Client: The target is the phosphocarrier protein from Bacillaceae.

Target sequence: MSESISQTIKIQLSDAQTIMDLSQLIQKYDAEIFLKKNVHGSMMEANLKSILGLINLQLQGNDEVTVVCEGPDAKEALEALKDFLKQQ

Starting minibinder: SPKLKRTKRQLIRAALKFFRRLNAAKTDKEAKDIYDDHVKDVGDIADANIDAGGLTDDDIDAVNDFGDDLIGEGRRNLKKRIRELRRLAAQ

The predicted pose of the binder on its target:
Amino acid sequence: MSESISQTIKIQLSDAQTIMDLSQLIQKYDAEIFLKKNVHGSMMEANLKSILGLINLQLQGNDEVTVVCEGPDAKEALEALKDFLKQQ
Amino acid sequence: SPKLKRTKRQLIRAALKFFRRLNAAKTDKEAKDIYDDHVKDVGDIADANIDAGGLTDDDIDAVNDFGDDLIGEGRRNLKKRIRELRRLAAQ
């Protein structure tokens, strides 16, 4: 049975090292992780395991995004992501 | 490899600079100039790291492929920004 959980969080990914560190963190998990952001009525989506996708979201400052984790370790992945972002 | 990671970090940093400048552009000319700077920056970073040595052939391919991706994505975003600037000018 696949698990899918989501949560809206504020993300700041304004420097290259943070983007690289996040990319390395999420590679430890099997879950698919997506960031969804509503921009002028259109839903933009990026796979968090894609560095190019992260850059293209153009997250600046305290952007609010919906994080969706799907997979066998989805809960663990979400908690690890939340812990990482709190330390930023 | 540590050298590949360093190169990618430099390229990501250049891309973030590009997007910040592009979002602040007020004219088509500014946006196009910012994109031209971006293309040069990506090329210069890739060339400098390849010329310094210590990258495998596979690493060099990865650097060039990532640089091409950043340039292509930058061009798509330039086009979006120009459309936005023209829409704002028509209001």
């Amino acid at each position: 049975m696949s698990e899918s959980i989501s949560q809206t969080i504020k993300i700041q990914l304004s420097d290259a090292q943070t983007i690289m560190d996040l990319s390395q963190l999420i590679q430890k998990y099997d879950a698919e992780i997506f960031l969804k952001k509503n921009v002028h009525g259109s839903m933009m989506e990026a796979n968090l395991k894609s560095i190019l996708g992260l850059i293209n979201l153009q997250l600046q400052g305290n952007d609010e995004v919906t994080v969706v984790c799907e997979g066998p370790d989805a809960k663990e992945a979400l908690e690890a992501l939340k812990d990482f972002l709190k330390q930023q | 490899s540590p050298k590949l990671k360093r190169t990618k970090r430099q390229l990501i940093r250049a891309a973030l600079k590009f997007f910040r400048r592009l979002n602040a552009a007020k004219t088509d000319k500014e946006a196009k100039d910012i994109y031209d700077d971006h293309v040069k920056d990506v090329g210069d970073i890739a060339d400098a790291n390849i010329d310094a040595g210590g990258l495998t052939d596979d690493d060099i391919d990865a650097v060039n492929d990532f640089g091409d991706d950043l340039i292509g994505e930058g061009r798509r975003n330039l086009k979006k920004r120009i459309r936005e600037l023209r829409r704002l000018a028509a209001q």

All structures and outcomes here are computed predictions, not laboratory measurements.

What does L70→R do? The binder's L70, on helix 3, rests against the target's L52.

Consultant: The variant ranks far lower, and the binder cannot be placed with confidence. A charged side chain probably fits poorly against a nonpolar leucine. The starting design remains the template.

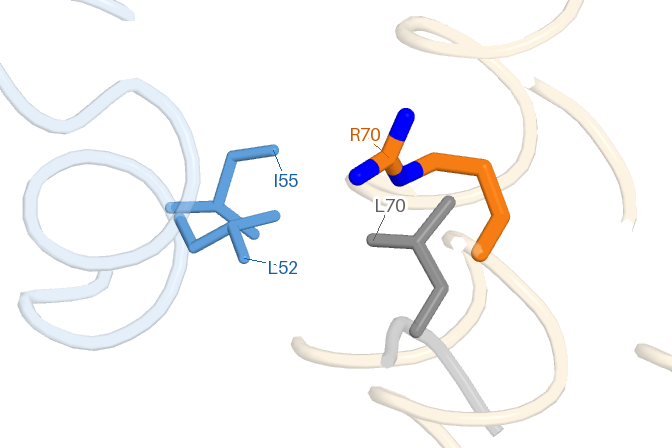
L70→R near target L52 and I55, with the old side chain gray, the new one orange and target residues blue. Each close-up shows one of several predicted models, with close polar atoms joined by dashes; some don't hold up in repeat predictions, and the text doesn't count them.

Client: And I12→M? This helix 1 isoleucine nestles among the target's A16, I19, M20, I51 and I55.

Consultant: That edit is predicted to be harmful. No reliable binding arrangement emerges. Methionine is also hydrophobic, so this patch may need isoleucine's shorter, branched shape.

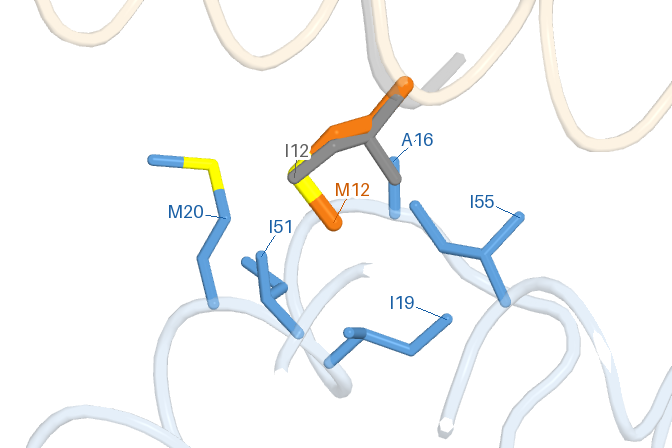
I12→M amid target A16, I19, M20, I51 and I55.

Client: On helix 3, D69 touches the target's L52. What about D69→V?

Consultant: The modelled interaction gets weaker. Valine still meets L52 and would seem a natural partner for it, so the contacts do not explain the loss.

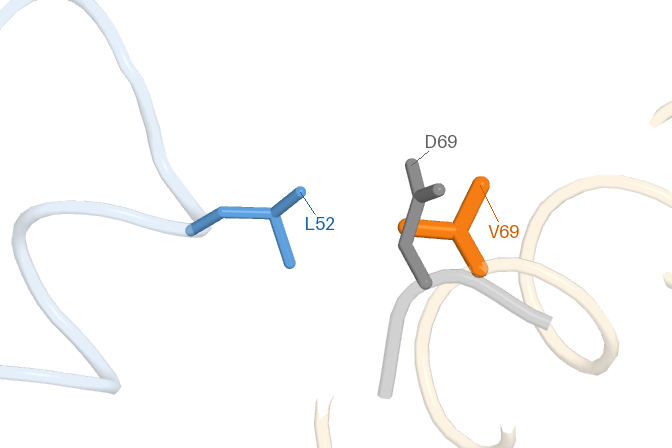
D69→V beside target L52.

Client: A turn along, E73 lies against the target's N56 and hydrogen-bonds to it. How does E73→F fare?

Consultant: It ranks lower. The ring reaches the target's L52, N56 and L59, but the hydrogen bond is gone. Binder F19 trades target Q58 for L59, while binder L16 picks up Q58. The added packing apparently cannot make up for leaving N56 without this polar partner.

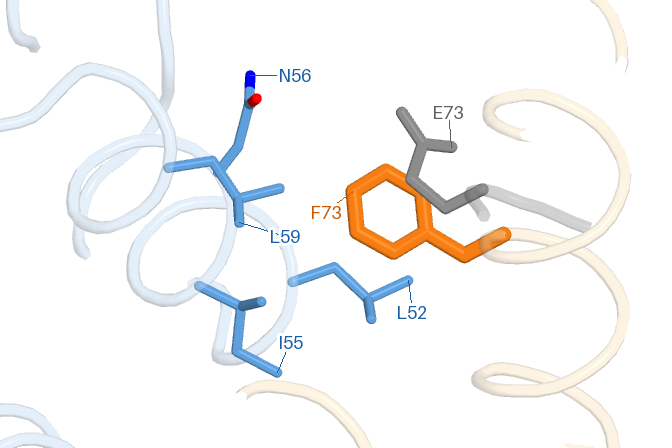
E73→F with target L52, I55, N56 and L59.

Client: What about R9→V on helix 1? The arginine touches the target's Q17 and M20, with a hydrogen bond to Q17.

Consultant: This is expected to enhance affinity, and the variant becomes the template. Valine gives up the hydrogen bond but keeps both neighbors and adds the target's A16. Binder K5 also gains a salt bridge to target D21, plus packing and a hydrogen bond with target Q24. A compact side chain may let this end of the helix settle more snugly.

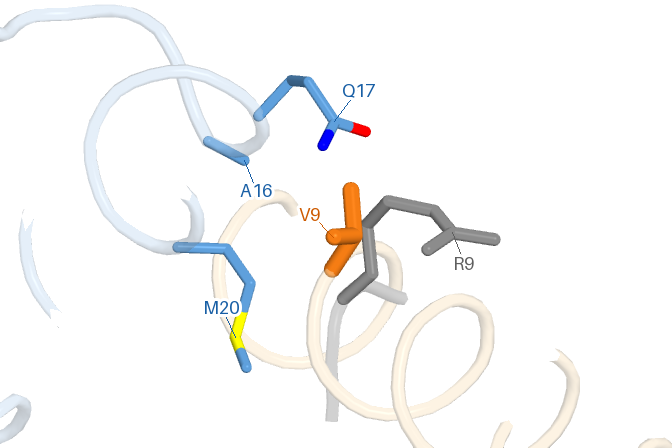
R9→V facing target A16, Q17 and M20.

Client: D28, on helix 2, has no lasting contact with the target. What happens with D28→V?

Consultant: It is predicted to be harmless but brings no gain, so the template keeps D28. Valine does not engage the target either, which probably explains the indifference.

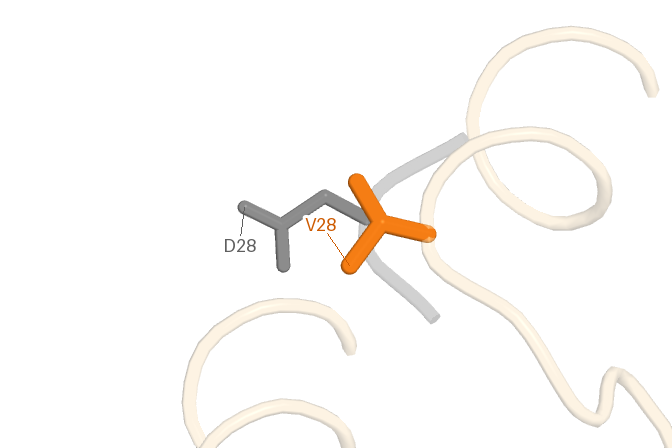
D28→V, with no target residue near enough to draw.

Client: And R13→M? This helix 1 arginine only grazes the target's A16.

Consultant: The modelled interaction gets much weaker. Methionine settles against A16, but binder V9 loses target A16 and Q17, and binder N77 loses its hydrogen bond to target N56. A local gain may come at the price of shifting the wider interface.

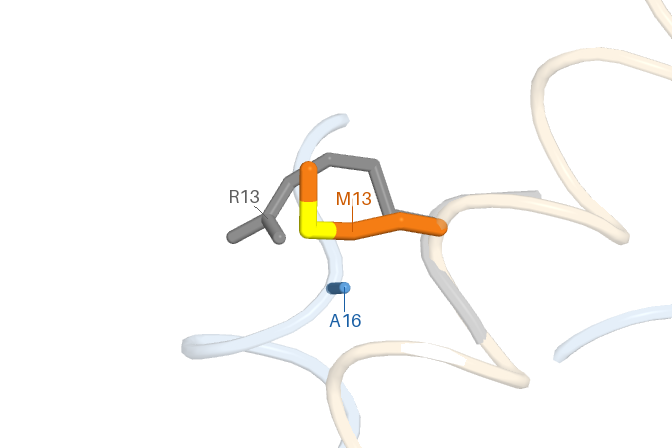
R13→M next to target A16.

Client: K8, on the same helix, leans on the target's M20. What does K8→E do?

Consultant: It is expected to reduce affinity. Glutamate keeps the M20 contact, so the charge reversal may be responsible, perhaps because the target's acidic D21 is in the vicinity.

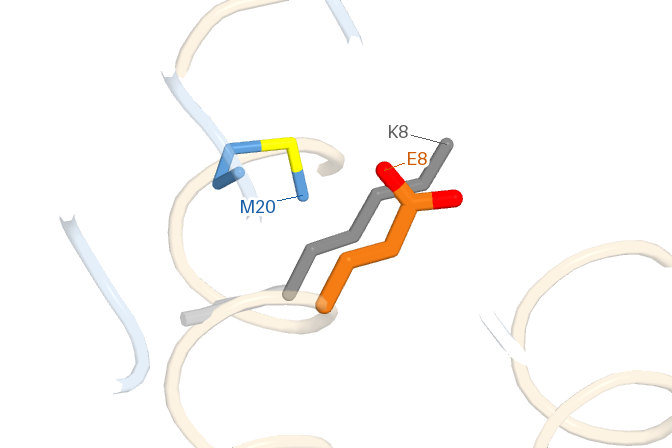
K8→E alongside target M20.

Client: Further along helix 1, F19 contacts the target's I55 and Q58. How about F19→Y?

Consultant: The variant ranks about level with the template and is not carried forward. Tyrosine has the same partners, and its hydroxyl appears to add little.

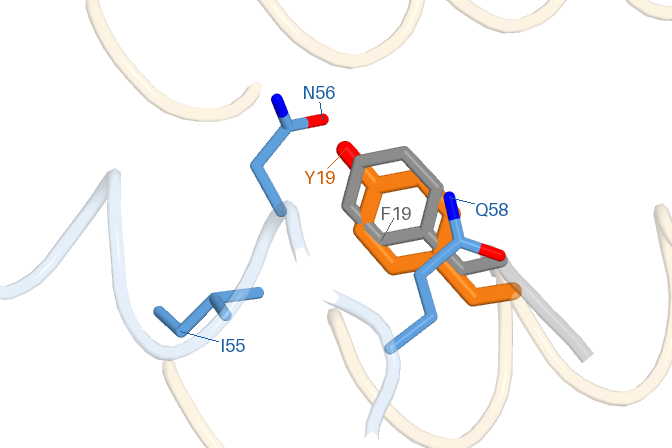
F19→Y with target I55, N56 and Q58.

Client: Returning to R13 and its faint contact with target A16, what about R13→K?

Consultant: That ranks lower. Lysine sits against A16 and preserves the positive charge, so charge alone seems insufficient. The contacts do not reveal what arginine supplies.

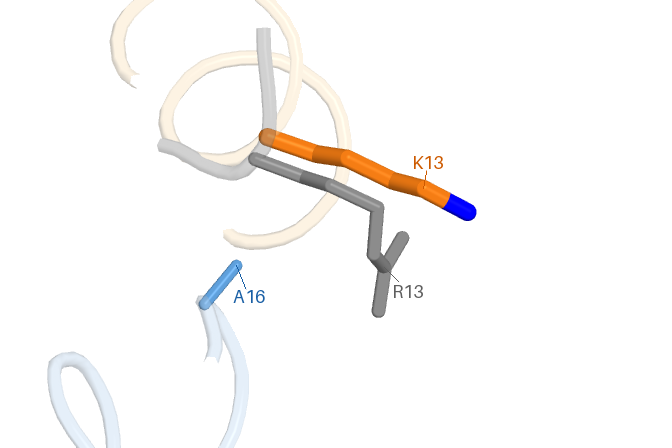
R13→K beside target A16.

Client: And F19→V, replacing the ring that meets the target's I55 and Q58?

Consultant: Predicted affinity is about unchanged, and F19 stays. Valine keeps only I55. Binder L16 gains target I55 and binder L70 gains target I51, while binder V9 loses target Q17, binder I12 loses I55, and binder N23 loses its hydrogen bond to Q58. These changes may roughly cancel.

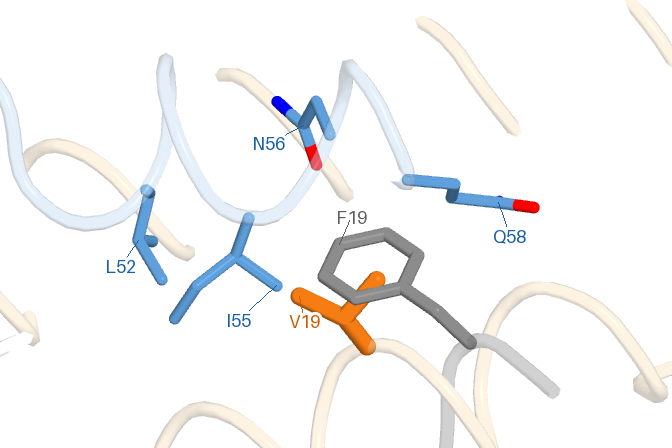
F19→V near target L52, I55, N56 and Q58.

Client: In the template, L70 still rests on the target's L52. What does L70→F do?

Consultant: The modelled interaction gets stronger, so F70 joins V9 in the template. The ring spans the target's L52 and I55, and binder F19 gains contact with target N56. A larger hydrophobic group probably covers this nonpolar patch better, which also fits arginine's poor showing here.

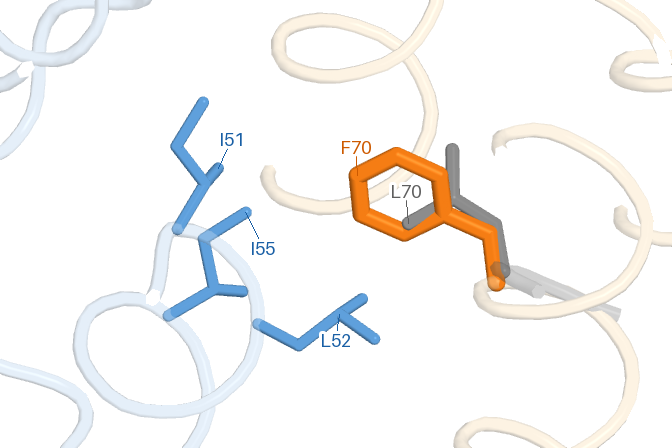
L70→F facing target I51, L52 and I55.

Client: What about E73→N, where the glutamate touches and hydrogen-bonds to target N56?

Consultant: The edit is predicted to be helpful and enters the template. Asparagine retains the hydrogen bond and also lies against the target's L52. Phenylalanine at this position reaches L52 too but cannot form that bond, so the benefit plausibly comes from combining the two in a short, neutral side chain.

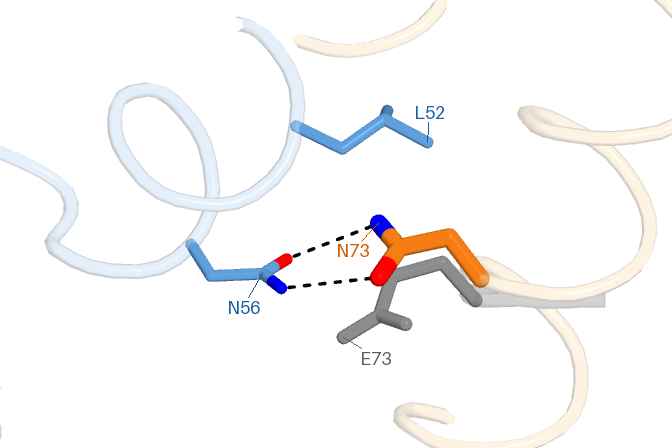
E73→N with target L52 and N56.

Client: Binder D69 now just brushes the target's L52. How does D69→L fare?

Consultant: It ranks lower than the template. Leucine hardly reaches L52 either, so it may leave a greasy group exposed where aspartate is comfortable in water.

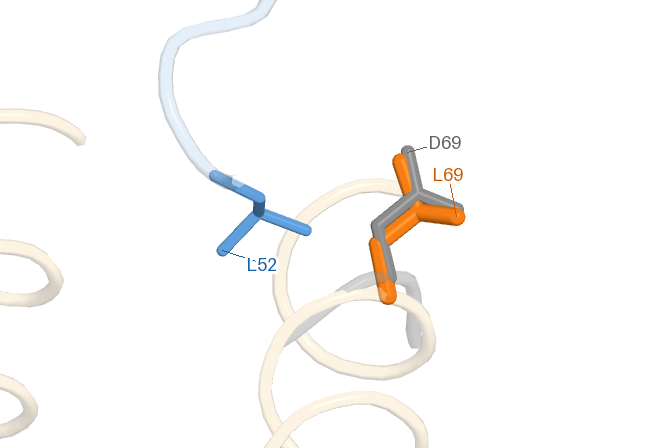
D69→L near target L52.

Client: In this template, R13 sits against the target's A16. What happens with R13→W?

Consultant: Affinity is expected to fall. Tryptophan touches the target's D15 as well as A16, so lost packing is no explanation. With methionine and lysine also unfavorable, something particular to arginine's guanidinium group may matter.

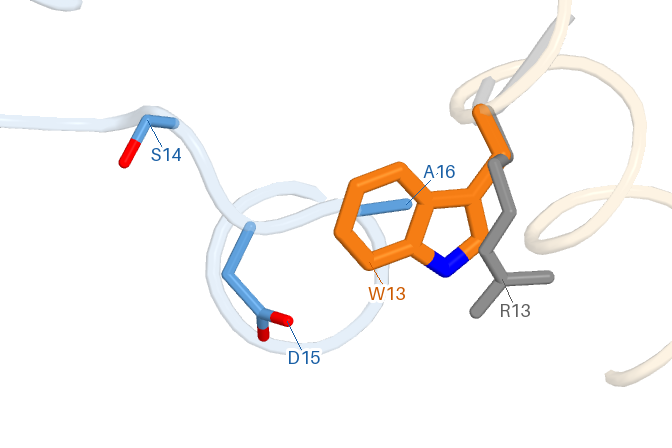
R13→W beside target S14, D15 and A16.

Client: And D69→V on the current template, where the aspartate only skims target L52?

Consultant: Here too it is predicted to be harmful. Valine makes fuller contact with L52, but binder A15 loses target I55. Since both nonpolar replacements rank lower, aspartate's polarity may help in a way the contacts do not show.

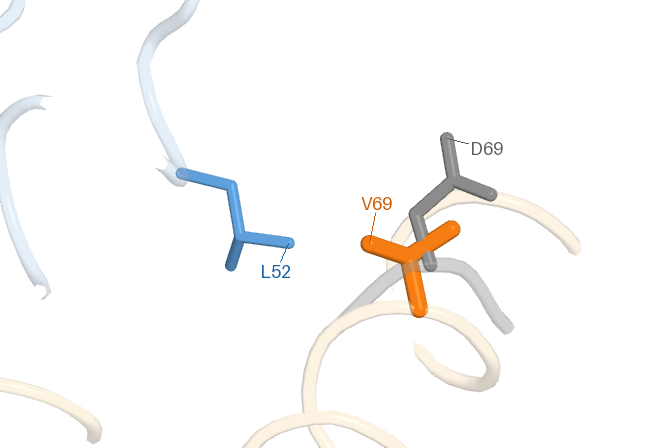
D69→V next to target L52.

Client: What about K5→P? This helix 1 lysine touches the target's M20 and Q24, hydrogen-bonds to Q24 and forms a salt bridge with D21.

Consultant: The variant ranks far lower, with no dependable placement on the target. Proline cannot make lysine's polar links and may also distort the helix.

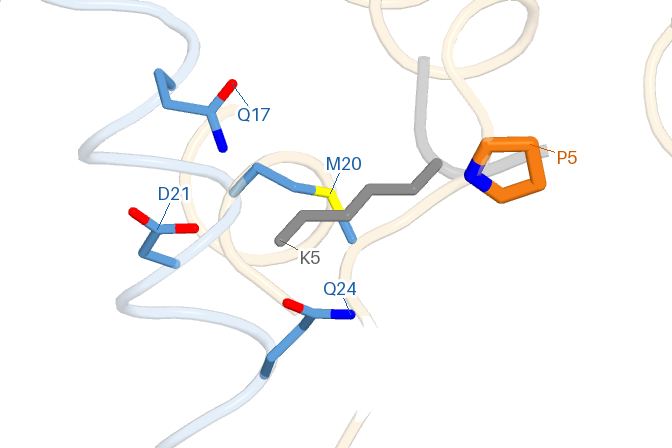
K5→P laid onto the template's pose, with target Q17, M20, D21 and Q24.

Client: Which design comes out best overall?

Consultant: The one carrying R9→V, L70→F and E73→N. It ranks far higher than the start, and its interface is predicted with confidence.

Final sequence: SPKLKRTKVQLIRAALKFFRRLNAAKTDKEAKDIYDDHVKDVGDIADANIDAGGLTDDDIDAVNDFGDDFIGNGRRNLKKRIRELRRLAAQ

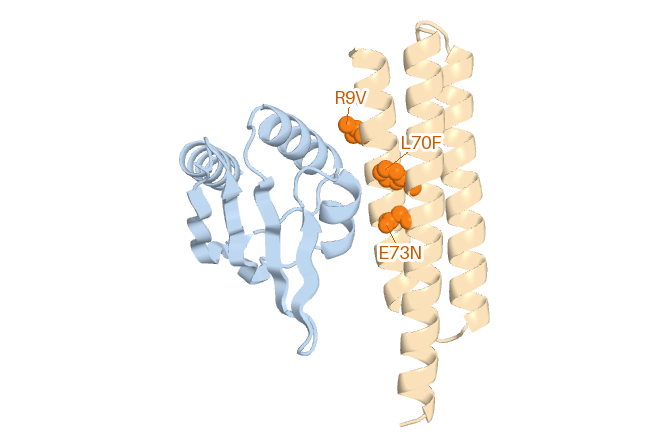
The whole final complex, with the target pale blue, the binder pale orange and side chains that differ from the start as orange spheres.

Client: So what does this target want from a binder?

Consultant: The predictions favor a hydrophobic center built from helices 1 and 3. Binder I12 fits among the target's A16, I19, M20, I51 and I55, flanked by a compact V9 and by A15 and L16 on its own helix. From helix 3, F66 covers target I51, and an aromatic F70 spans target L52 and I55.

Around that center, they favor matched polar partners: binder K5 for target D21 and Q24, binder N73 and N77 for target N56, and binder N23 for target Q58. The binder's K8, R13 and D69 are worth keeping despite their modest contacts, whereas position 19 tolerates tyrosine or valine, and position 28 tolerates valine.

They disfavor arginine at binder position 70, proline at 5, methionine at 12, a charge reversal at 8, and trading the hydrogen bond at 73 for bulk. Hydrophobic replacements at 13 and 69 also rank lower, even when they touch more of the target.